The binder, an antibody Fv, covers a patch of β-strands and adjoining loops on argininosuccinate lyase from Ignavibacteria bacterium, possibly a single domain of that protein. All structures and outcomes here are computed predictions, untested by experiment.

Target: MKKAFYLAVFAVLFFAASQEVSAQAAQDFTLVNQTGVSIYQLHVSPSDTKMWGDDVLASGVLNSGTQTGIVFSPANEVCLYDIKVTDKDGSSLYWTGVDLCKYAEITLYYDFDKAEGTATFK

Starting binder: VH: EVQLVESGGGLVQPGRSLRLSCAASGFSGFGNPMHWARQVPGKGLEWVSGIINSGADKEYADSVKGRFAMSRDNAKNSLYLEMNSLRTEDTALYYCAKALPSELYPGYYYMAVWGQGTTVTVSS VL: DIQMTQSPSSLSASVGDRVTITCRASQSVESSLSWYQQKPGKAPKLLINSASTLQSGVPPWFSGSGSGTDFTLTISSLQPEDFATYYCQQSLKYPWTFGQGTKVEIK

HC and LC denote the binder's heavy and light chains, each numbered sequentially. At the start, only HC makes steady contacts. Each mutant is compared with the template, the best design so far.

## Mutant 1

What does HC P101K do in CDR-H3?

Predicted binding is sharply reduced. The proline only grazes target G90 and S92, and the lysine mutant cannot be placed reliably, so contacts offer no explanation.

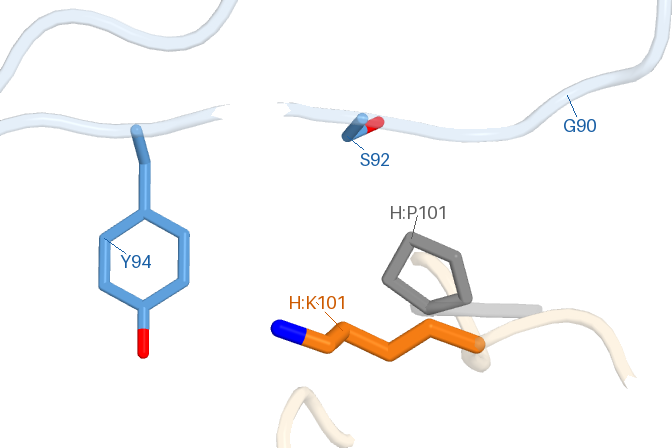
HC P101K near target G90, S92 and Y94, with the old side chain gray, the new one orange and target residues blue. The close-ups each come from a single predicted structure, whose polar contacts are dashed; the text follows the consensus of the predictions, so the two can differ.

## Mutant 2

How does the neighboring replacement HC L100T fare?

The calculation strongly disfavors it. Leucine rests against target G90, whereas threonine yields no dependable model of the complex. A shorter, more polar side chain may cover the exposed glycine backbone poorly.

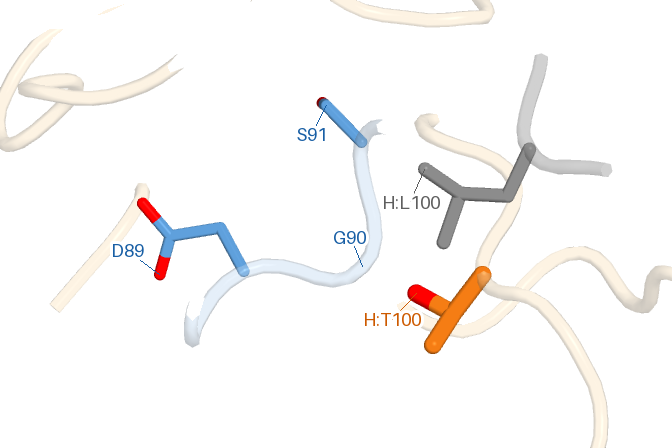
HC L100T beside target D89, G90 and S91.

## Mutant 3

What follows from HC S102Y, also in CDR-H3?

It is predicted to impair binding severely. The serine forms a backbone hydrogen bond with target K84; with tyrosine, the binder's position is uncertain. The ring may disturb the loop shape supporting that bond.

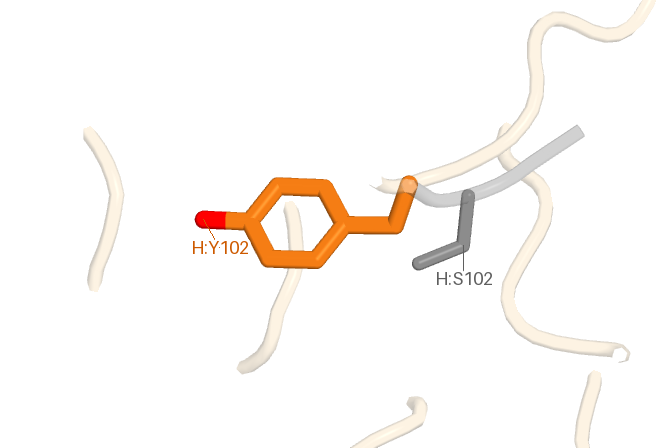
HC S102Y, with no target residue close enough to show.

## Mutant 4

Does HC P101H alter predicted binding?

It is essentially unchanged. Where proline skims target G90 and S92, histidine lies against W52, K84 and Y94. These added contacts bring no net gain, and the template keeps proline.

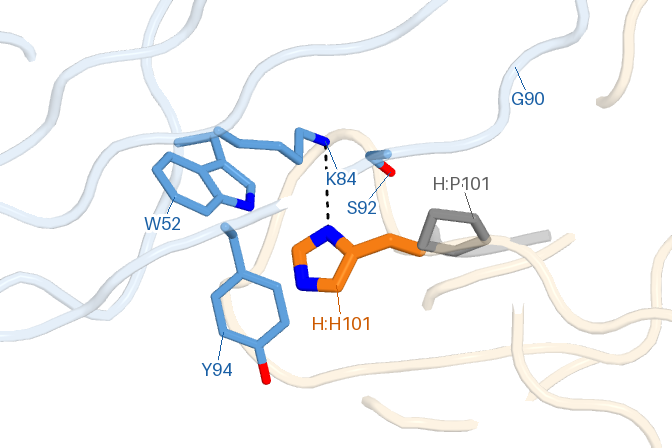
HC P101H among target W52, K84, G90, S92 and Y94.

## Mutant 5

What happens with HC N32Q in CDR-H1?

Predicted binding is improved, and this mutant becomes the template. Asparagine touches and hydrogen-bonds to target S91. Glutamine still touches S91 but bonds to the backbone of S92, probably because its extra methylene extends the amide's reach. HC S54 also gains contact with target E116, and HC L100 with target S91.

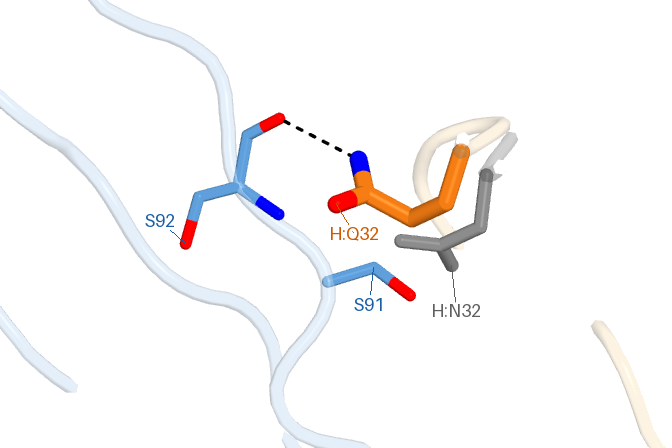
HC N32Q beside target S91 and S92.

## Mutant 6

How does the calculation treat HC S54A in CDR-H2?

It is heavily disfavored. Serine lies against target E116, while the alanine mutant has no reliable placement. Alanine lacks only the hydroxyl, suggesting that this group matters to the loop or its surroundings.

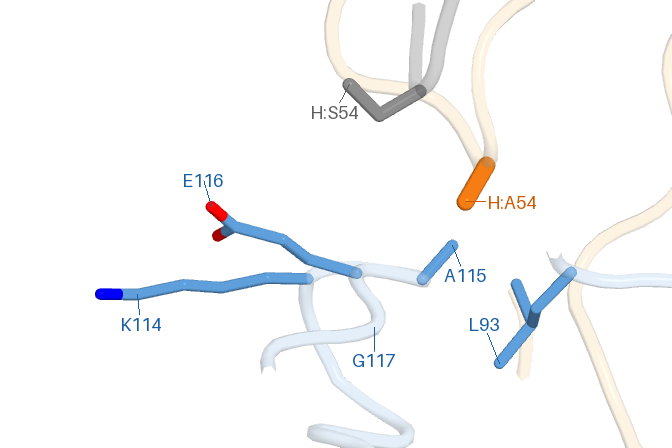
HC S54A near target L93, K114, A115, E116 and G117.

## Mutant 7

What is the effect of HC S102W?

Predicted binding is greatly reduced. Serine's backbone hydrogen bond to target K84 gives way to an uncertain complex, as with tyrosine. Large aromatic rings appear to suit this loop position poorly.

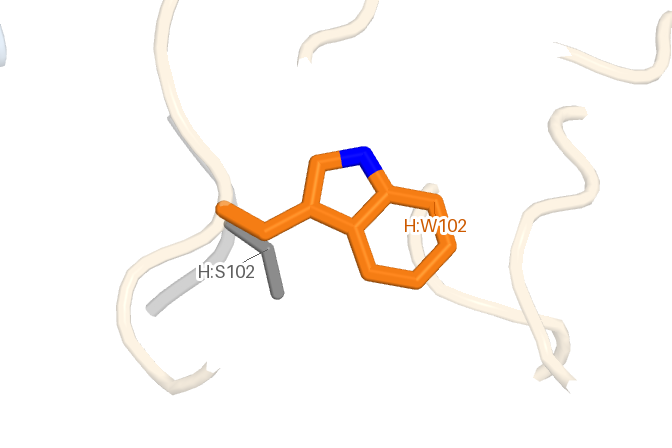
HC S102W laid onto the template's pose, with no target residue near enough to show.

## Mutant 8

What does HC Q32R bring to CDR-H1?

A large impairment of binding is predicted. Glutamine touches target S91 and bonds to the S92 backbone, but arginine leaves the arrangement unresolved. This site may fit a neutral amide better than a longer, charged group.

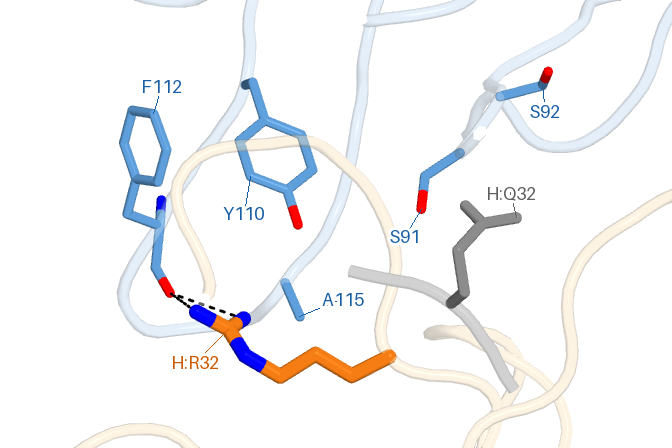
HC Q32R near target S91, S92, Y110, F112 and A115.

## Mutant 9

How does HC Y105F in CDR-H3 compare?

Predicted binding stays about the same. Both rings sit against target M51, so the hydroxyl seems dispensable. The template retains tyrosine.

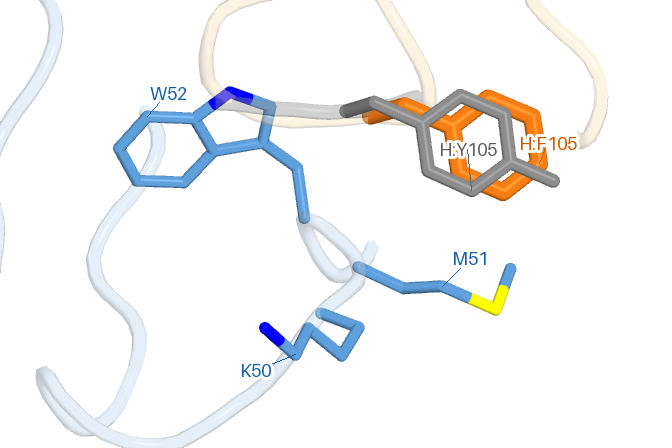
HC Y105F beside target K50, M51 and W52.

## Mutant 10

What comes of HC N53E in CDR-H2?

The calculation favors it, and it joins HC Q32 in the template. Asparagine has no steady contact at this stage, whereas glutamate reaches target A115. HC E103 gains a hydrogen bond to target Q41, while HC S54 leaves target E116 and HC N74 leaves target A115. The benefit may reflect this wider resettling, since the new glutamate shows no salt bridge.

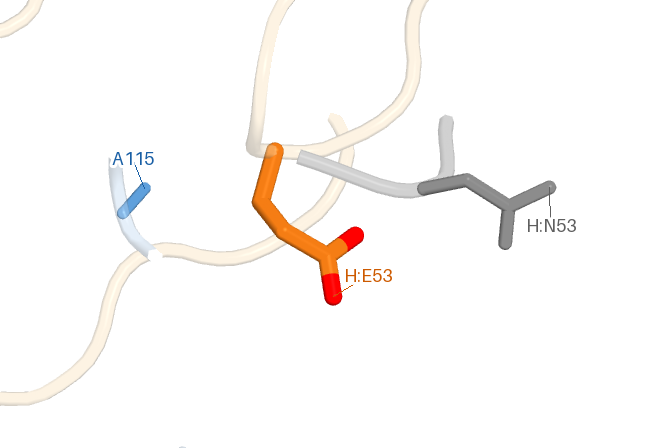
HC N53E near target A115, with the old binder laid onto the new pose.

## Mutant 11

And HC E53Y, at the same position?

Predicted binding falls steeply. Glutamate's contact with target A115 gives way to a glancing one between tyrosine and target S92, and framework HC N74 returns to target A115. The ring may be too bulky for the place glutamate occupies.

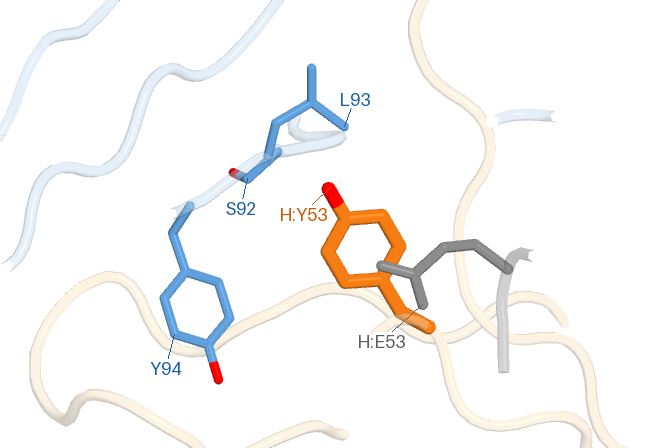
HC E53Y near target S92, L93 and Y94, with the old binder laid onto the new pose.

## Mutant 12

What does HC S28N do in CDR-H1?

This replacement is strongly disfavored by the calculation. Serine brushes target V37 and F112, and asparagine brushes V37 and D89. Three interactions disappear elsewhere: the backbone hydrogen bond between HC F30 and target S91, HC E53's contact with target A115, and HC E103's bond to target Q41. A peripheral change thus seems to shift the whole binder.

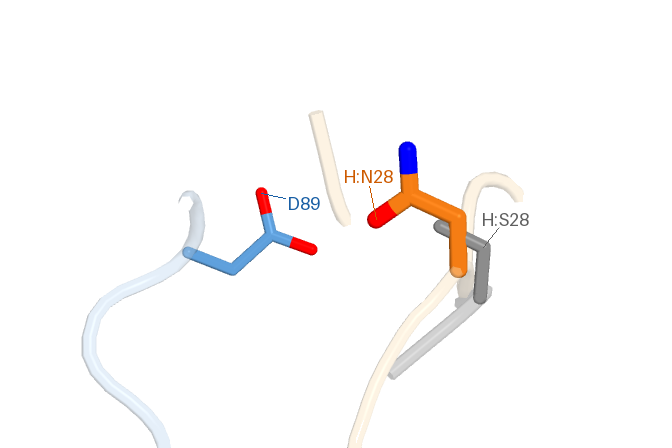
HC S28N near target D89.

## Mutant 13

How does HC S54L fare in CDR-H2?

It is predicted to impair binding markedly. Serine now only skirts target K114 and A115, and leucine just reaches Y94. HC E53 loses target A115, and HC L100 loses target S91. With both alanine and leucine disfavored, serine may be supporting the loop's shape.

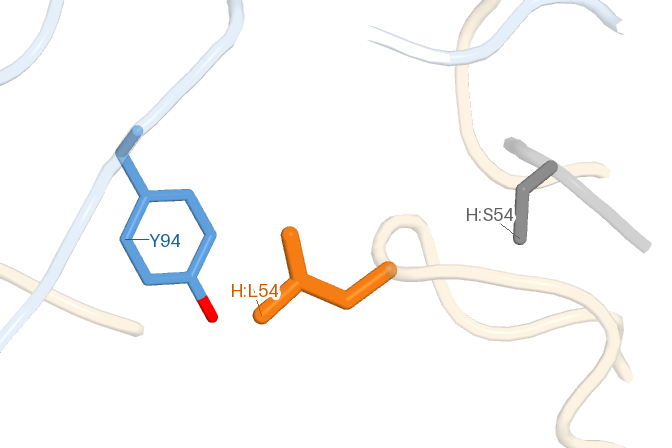
HC S54L near target Y94, with the old binder laid onto the new pose.

## Mutant 14

What results from HC P106K in CDR-H3?

Predicted binding is improved, making this the new template. Proline rests on target M51 and W52. Lysine keeps both, adds contacts with T49 and K50, and forms a salt bridge with D82. It also hydrogen-bonds to target S45 and T49 and to the backbones of P46 and T49. Unlike proline, it has a backbone NH, which may enable its backbone-to-backbone bond with target K50. This oxygen-rich site appears well suited to a long side chain with a positive tip.

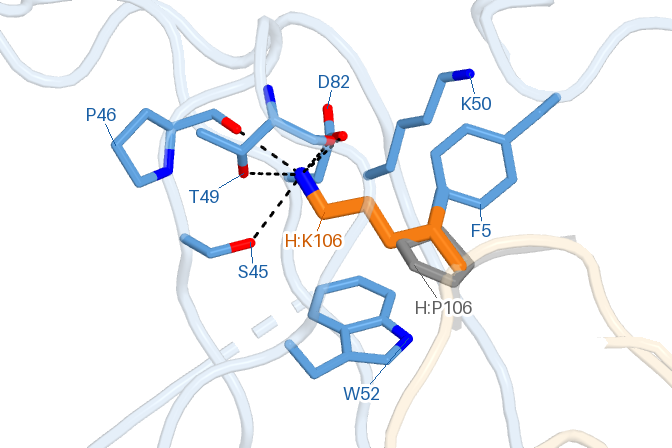
HC P106K with target F5, S45, P46, T49, K50, W52 and D82.

## Mutant 15

What happens with HC P101E in CDR-H3?

The calculation disfavors it by a wide margin. Proline's faint contacts with target G90 and S92 become an equally faint one with Y94. Hydrogen bonds vanish between HC S102 and target K84, HC L104 and target W52, and HC K106 and target S45. HC Y105 gains target K50 and W52, and HC N74 bonds to the target D113 backbone, evidently without compensating. Given the lysine and histidine results, this position may tolerate a largely neutral residue but neither charge.

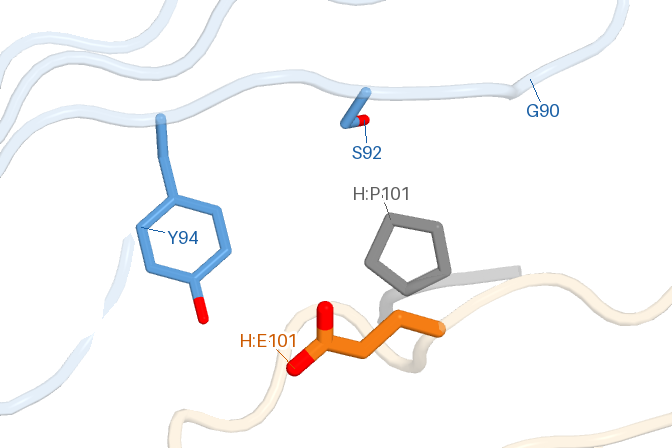
HC P101E near target G90, S92 and Y94.

## The resulting design

The best design carries HC N32Q, N53E and P106K, with LC unchanged. Its interface is confidently modelled, and its predicted binding is greatly improved over the start.

Final binder: VH: EVQLVESGGGLVQPGRSLRLSCAASGFSGFGQPMHWARQVPGKGLEWVSGIIESGADKEYADSVKGRFAMSRDNAKNSLYLEMNSLRTEDTALYYCAKALPSELYKGYYYMAVWGQGTTVTVSS VL: DIQMTQSPSSLSASVGDRVTITCRASQSVESSLSWYQQKPGKAPKLLINSASTLQSGVPPWFSGSGSGTDFTLTISSLQPEDFATYYCQQSLKYPWTFGQGTKVEIK

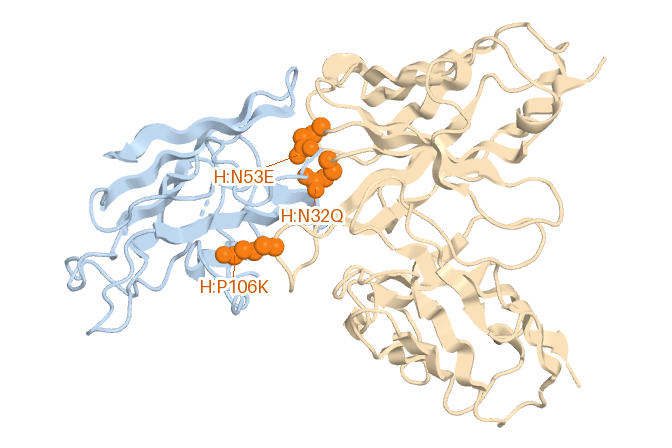
The final complex, with the target pale blue, the binder pale orange and the replaced side chains as orange spheres.

## What the target wants

The modelled interface centers on HC F30, never replaced here, whose ring lies among target T35, V37, V85, D87, S91–L93 and Y110. Hydrogen bonds join HC G31 to target Y110, HC K98 to target S91, and HC L104 to target W52.

The predictions favor glutamine at HC 32 for the target S92 backbone, glutamate at HC 53 beside target A115, and lysine at HC 106 for target D82 and nearby oxygens. They also favor keeping leucine at HC 100 against target G90 and small, polar serines at HC 28, 54 and 102. Either aromatic tested at HC 105 suits target M51.

They disfavor charge at HC 101, large rings at HC 53 and 102, arginine at HC 32, nonpolar replacements at HC 54, threonine at HC 100 and asparagine at HC 28. Even residues with little target contact can matter greatly to predicted binding, perhaps by positioning the loops.